# Designing a minibinder against a flavodoxin-like protein

The target is a flavodoxin-like domain-containing protein from Bacillota, or possibly one domain of it: MKTLIVYFSWSNNTKNLVEEINKKLHYDVIRIEKEHPYSSDYNQCAYVEAKEEVEKHIHPQIKELKVDVNNYDRILLFFPIWWYTFPMPVGTFIEQIKNYQGQVALFENSYTNDVQYVKNSIEDFKSIAPSIKVENGLFNKTVEDHIKFITDKKY

The starting binder has 87 residues: PRNRFEGMSPEEQKREFERAKEEFSERHTEMNEELRELLREHGGDLDAPEVRAKAEEILEYHRQFAEIMLEYKEENPDDFDFMGIAI

The site includes the target's helical residues Y42 and Y47 and its loops around S11, W83 and Y111. The binder meets it with two helices and a C-terminal loop, its tail. All structures and outcomes here come from computation, and none from experiment. Each mutant is compared with the template, the best design so far.

## Mutant 1

Q: Binder R63, in helix 2, rests on target Y47, and tail residue D81 grazes target N13. What does R63V/D81H do?

A: It comes out far behind in the prediction. The binder cannot be placed reliably, and neither mutation can be singled out.

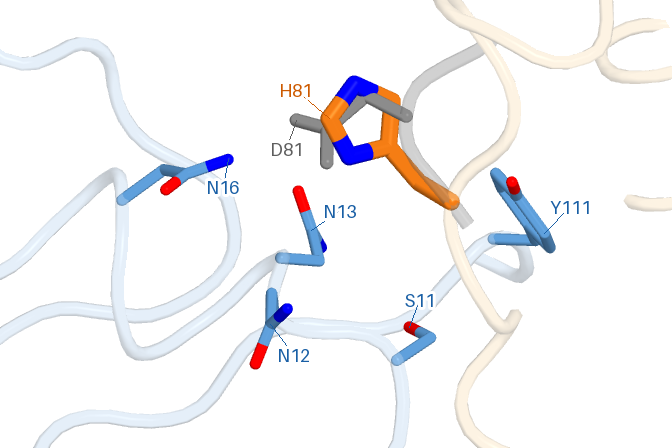
D81H near target S11, N13 and Y111, with the old side chain gray, the new one orange and target residues blue. Only one of the repeated predictions is pictured each time, with dashes for its possible hydrogen bonds; only those that persist from model to model count as bonds in the text.

## Mutant 2

Q: Binder R63 touches target Y47, while M69 lies against target Y42 and Y111. How does R63W/M69V fare?

A: It falls far behind, with no dependable model of the complex. Tryptophan may be too bulky, or valine too short to reach the tyrosines.

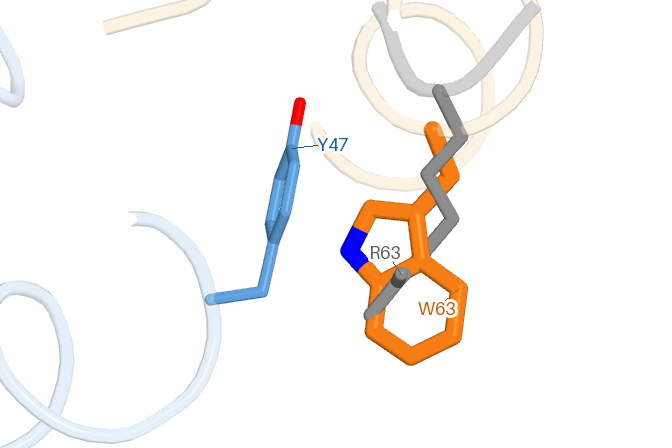
R63W beside target Y47.

## Mutant 3

Q: Binder L70 leans on target Y42, and A86 on target Y111. What follows from L70R/A86S?

A: The prediction puts it far behind and leaves its position uncertain. Both mutations add polarity beside aromatic rings, a possible cost.

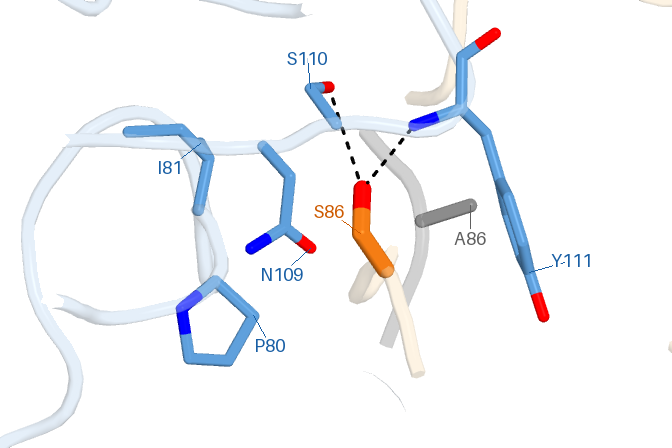
A86S near target N109, S110 and Y111.

## Mutant 4

Q: Binder F65, in helix 2, sits against target Y111. What happens with F65I?

A: This mutant lands far behind, without a trustworthy placement. The loss belongs to this mutation alone, suggesting that a branched side chain cannot replace the contact between rings.

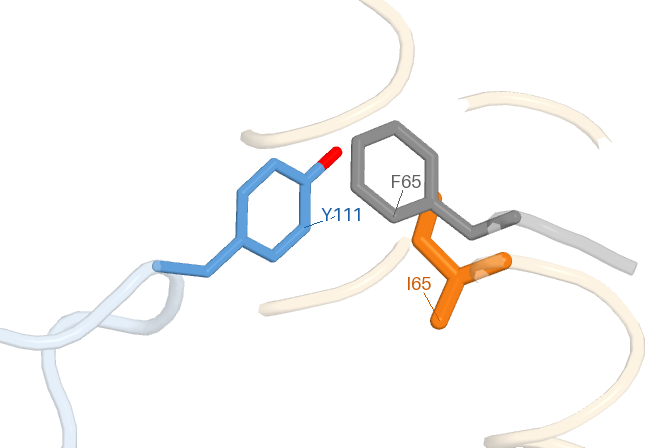
F65I beside target Y111.

## Mutant 5

Q: Binder S25, in helix 1, touches target T112, and tail residue I85 nestles among target Y42, C45, A46 and W82. What about S25N/I85V?

A: It comes out far behind, and no reliable complex emerges. Valine may underfill the pocket, though the asparagine could equally be responsible.

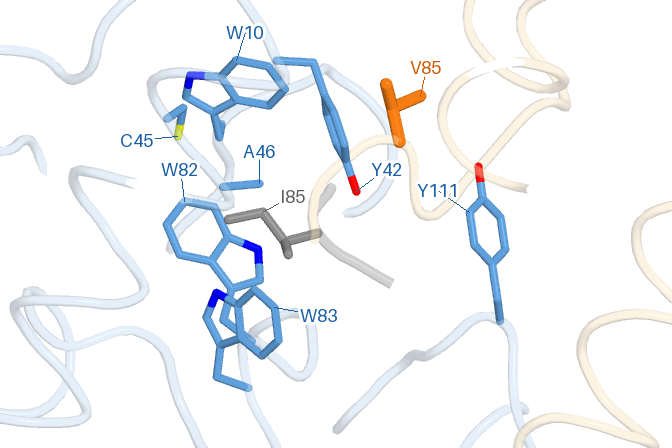
I85V laid onto the earlier design's pose, near target Y42, C45, A46 and W82.

## Mutant 6

Q: Binder L70 and I85 both contact target Y42. Where does L70R/I85L land?

A: Far behind in the prediction, with its placement unresolved. It shares L70R with mutant 3, which casts suspicion on the arginine without isolating it.

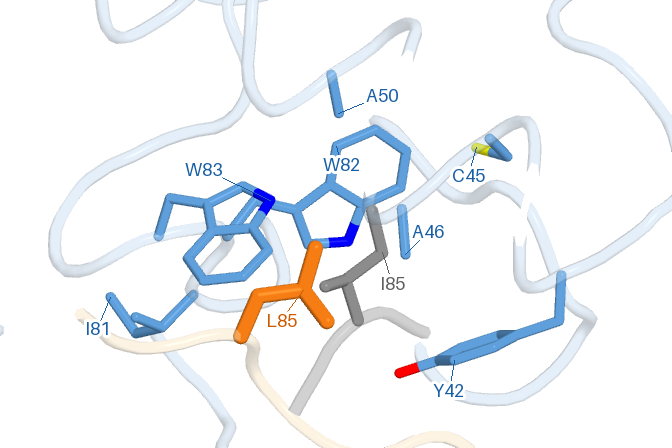
I85L laid onto the earlier design's pose, near target Y42, A46 and W82.

## Mutant 7

Q: Binder R36, in helix 1, forms a salt bridge with target D114 and touches target Q116. What does R36Q change?

A: The mutant drops far behind and cannot be positioned with confidence. Glutamine is shorter and neutral, so losing the charge pair is the likely cause.

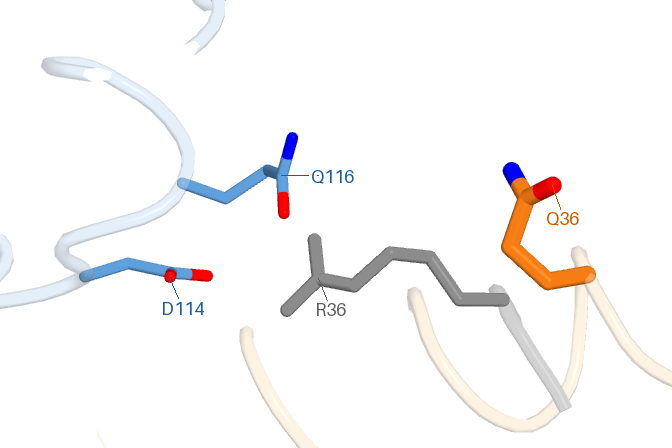
R36Q near target D114 and Q116.

## Mutant 8

Q: Binder N32, in helix 1, hydrogen-bonds to target Y84. How does N32W compare?

A: It trails far behind, with no credible bound arrangement. A large indole probably fits poorly where a small polar group sat.

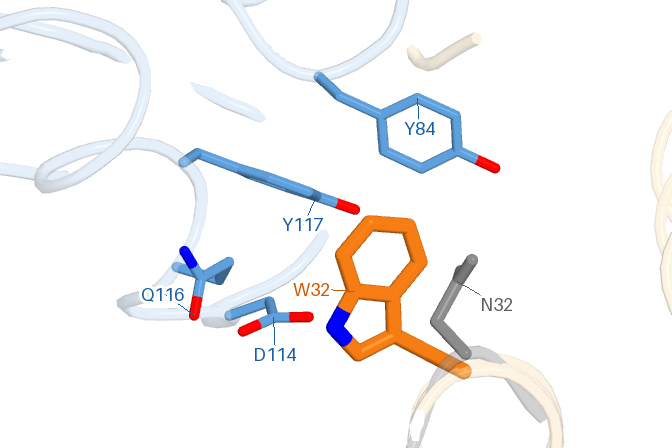
N32W laid onto the earlier design's pose, near target Y84, D114 and Y117.

## Mutant 9

Q: Binder R36 pairs with target D114, and L70 covers target Y42. What comes of R36L/L70G?

A: It ends far behind, its placement uncertain. As in mutant 7, the positive charge is gone, and glycine may also loosen helix 2.

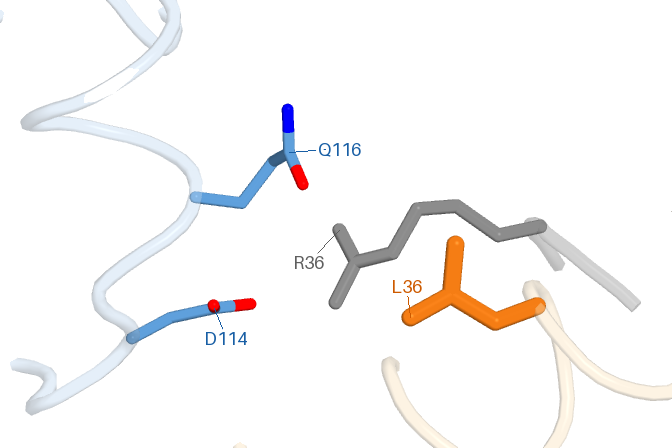
R36L near target D114 and Q116.

## Mutant 10

Q: Binder K21, in helix 1, lies along target Y111, while terminal I87 meets target W83, Y84 and Y117. What does K21Y/I87M bring?

A: The prediction places it far behind. Without a reliable complex, the contacts cannot say why.

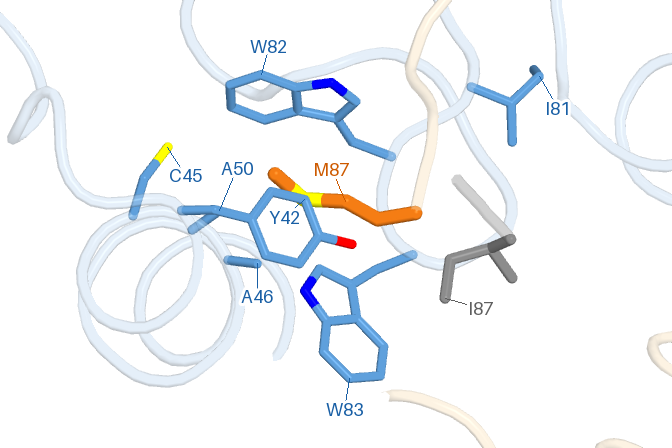
I87M near target Y42, W82 and W83.

## Mutant 11

Q: Binder M83, in the tail, rests on target S110 and Y111, with its backbone hydrogen-bonded to the latter. What does M83E do?

A: It comes out ahead in the prediction and becomes the template. E83 reaches a different target loop, hydrogen-bonding to the side chains of S9 and T14 and the backbone of W10, S11 and T14. Hydroxyls and backbone amides suit a carboxylate, which probably explains the gain. Binder D81 also gains hydrogen bonds to target N13 and Y111, and binder S25 to the backbone of target N113.

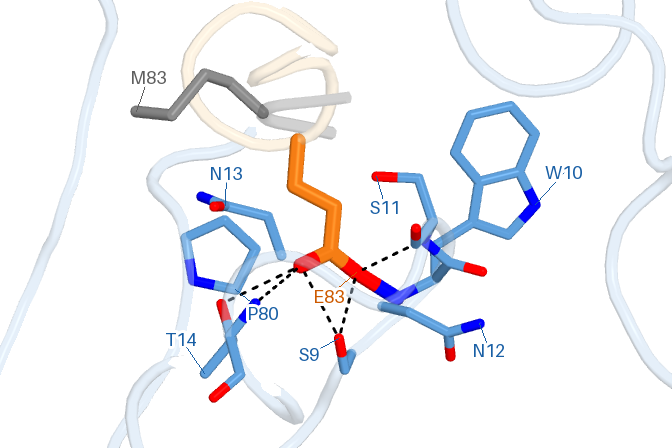
M83E near target S9, W10, S11 and T14.

## Mutant 12

Q: Binder D81 now bonds to target N13 and Y111, and I87 touches target W83. How does D81K/I87V fare?

A: It comes out behind. K81 has only a backbone hydrogen bond to target N13, while V87 settles against target I81, Y84 and Y117. Binder F82 leaves target W10 and S11. The charge reversal or the rearranged tail may outweigh the new contacts.

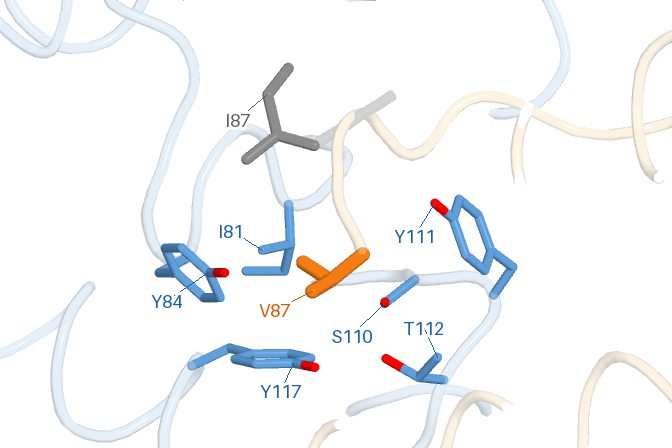
I87V with the old binder laid onto the new pose, near target I81, Y84 and Y117.

## Mutant 13

Q: Binder L59, in helix 2, fits against target Y47, K51 and W83. What happens with L59F?

A: The prediction puts it behind. F59 keeps the same neighbors, and binder F82 loses its contact with target S11, but these contacts offer no clear explanation.

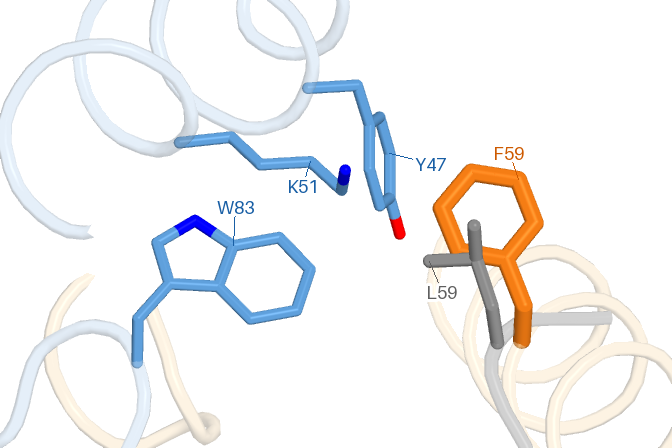
L59F among target Y47, K51 and W83.

## Mutant 14

Q: The backbone of binder G84 hydrogen-bonds to target S110 and Y111, and I87 rests on target W83. What about G84Q/I87E?

A: It falls far behind. Q84 still bonds to target S110 and Y111, while E87 trades its packing for a backbone hydrogen bond to target Y84. The tail may need glycine's flexibility, a nonpolar end, or both.

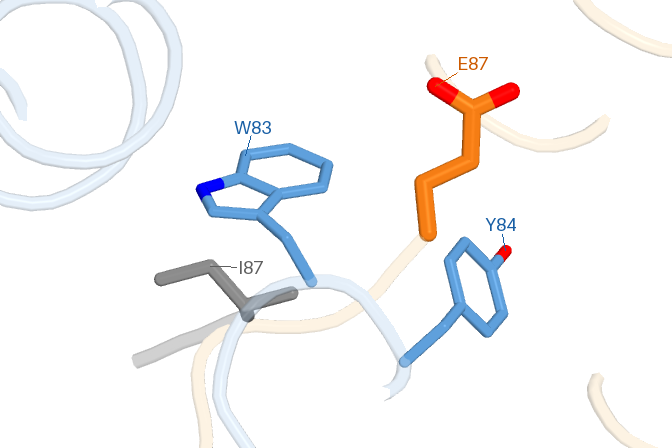
I87E with the old binder laid onto the new pose, near target W83 and Y84.

## Mutant 15

Q: Binder S25 touches target T112 and bonds to the backbone of target N113, while N32 bonds to target Y84. Where does S25T/N32F land?

A: Far behind the template. T25 still touches target T112 and F32 meets target Q116, but those hydrogen bonds disappear. Together with N32W, this suggests that position 32 disfavors large rings, although S25T may contribute.

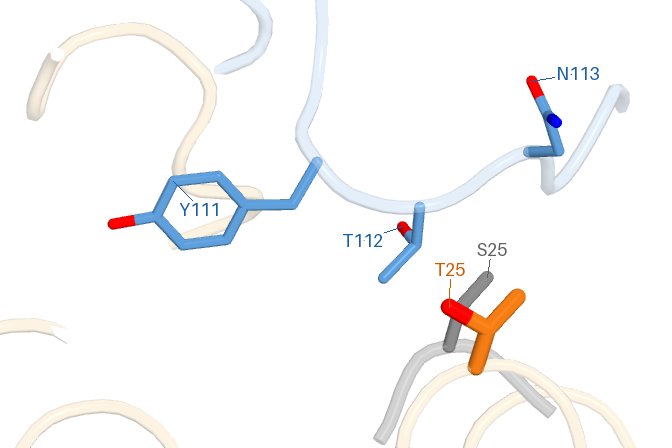
S25T near target Y111, T112 and N113.

## Mutant 16

Q: Binder T29, in helix 1, contacts target D114, and I85 now lies on target Y111. What follows from T29V/I85N?

A: The mutant moves ahead in the prediction, and both mutations enter the template. V29 touches target N113 and D114, whereas N85 only brushes the target. Binder H28 gains a hydrogen bond to target T112 as binder F24 and S25 leave it, and S25 bonds to the backbone of target Y111. A better-seated helix 1 is plausible, but neither mutation can take sole credit.

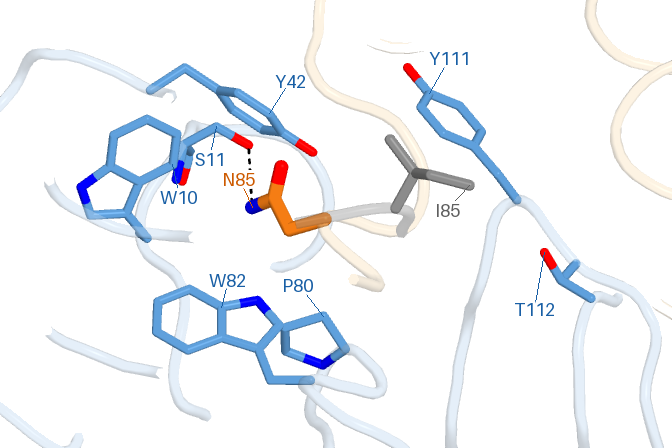
I85N near target S11, Y42, W82 and Y111.

## Mutant 17

Q: In the binder's tail, F80 skims target Y111, and A86 only just reaches target Y42, I81 and W82. What does F80V/A86F change?

A: It comes out ahead and is carried forward. V80 stays peripheral, but F86 fills a pocket lined by target W10, Y42, C45, A46, A50, W82 and W83, while binder I87 leaves target Y42 and A46. Burying a ring there is a likely benefit, though F80V is not tested separately.

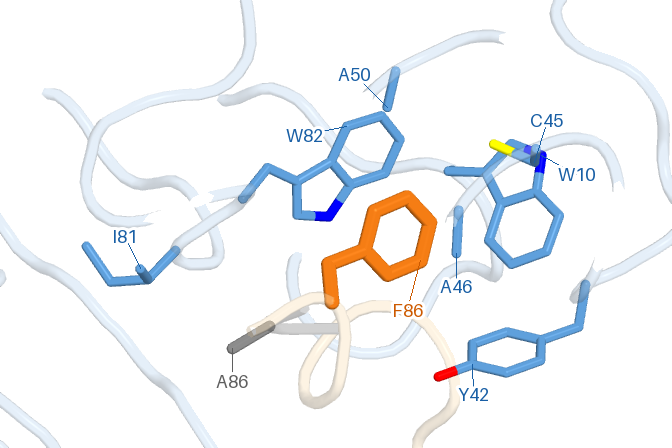
A86F among target W10, Y42, C45, A46 and W82.

## Mutant 18

Q: Binder R63 lies on target Y47, and F82 now touches target Y42. How does R63M/F82Q compare?

A: The prediction puts it ahead, making it the template. M63 keeps the contact with target Y47, and Q82 touches both W10 and Y42 of the target. Binder D81 gains a hydrogen bond to target N109. Methionine may stand in for arginine's flexible nonpolar stem, but either mutation could supply the gain.

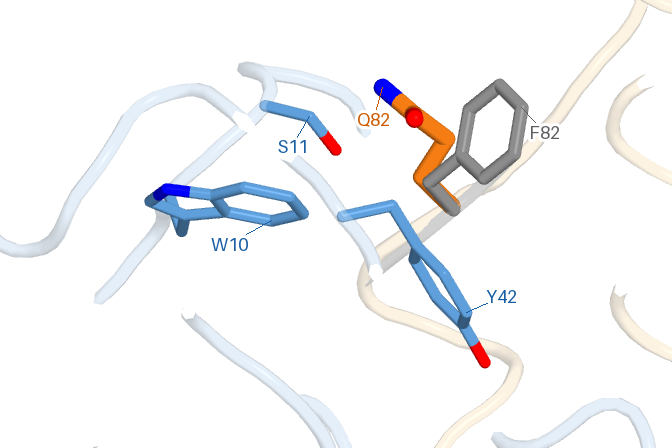
F82Q near target W10, S11 and Y42.

## What the target wants

The best design carries T29V/R63M/F80V/F82Q/M83E/I85N/A86F and comes out far ahead of the start, with a confidently predicted interface.

Its sequence is: PRNRFEGMSPEEQKREFERAKEEFSERHVEMNEELRELLREHGGDLDAPEVRAKAEEILEYHMQFAEIMLEYKEENPDDVDQEGNFI

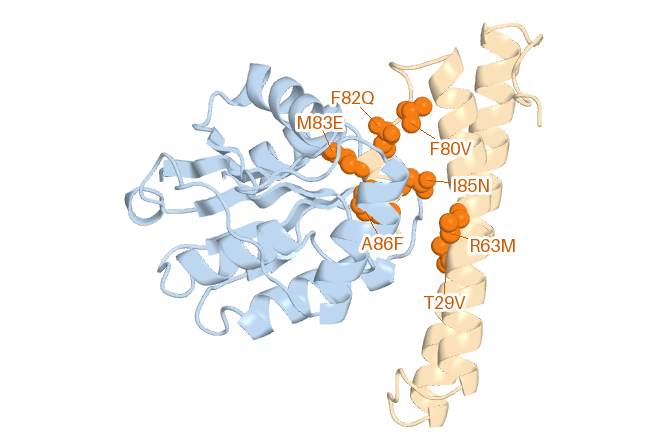
The whole final complex, with the target pale blue, the binder pale orange and side chains that differ from the start as orange spheres.

In the binder's tail, the predictions most clearly favor glutamate at 83, hydrogen-bonded to the target's S9 to T14 segment. Paired mutations also support phenylalanine at 86 in the pocket by target Y42 and W82, aspartate at 81, glycine at 84 and isoleucine at 87.

On helix 1, they favor arginine at 36 opposite target D114, and small hydrogen-bonding residues at 32 and, less certainly, 25. On helix 2, they favor phenylalanine at 65 against target Y111 and leucine at 59 against target Y47, with nonpolar residues at 63, 69 and 70 covering target Y47 and Y42.

The predictions argue against removing the charge at 36 or the ring at 65, and against adding large rings at 32 or 59. Arginine or glycine at 70 also looks unpromising, though each appears only alongside another mutation.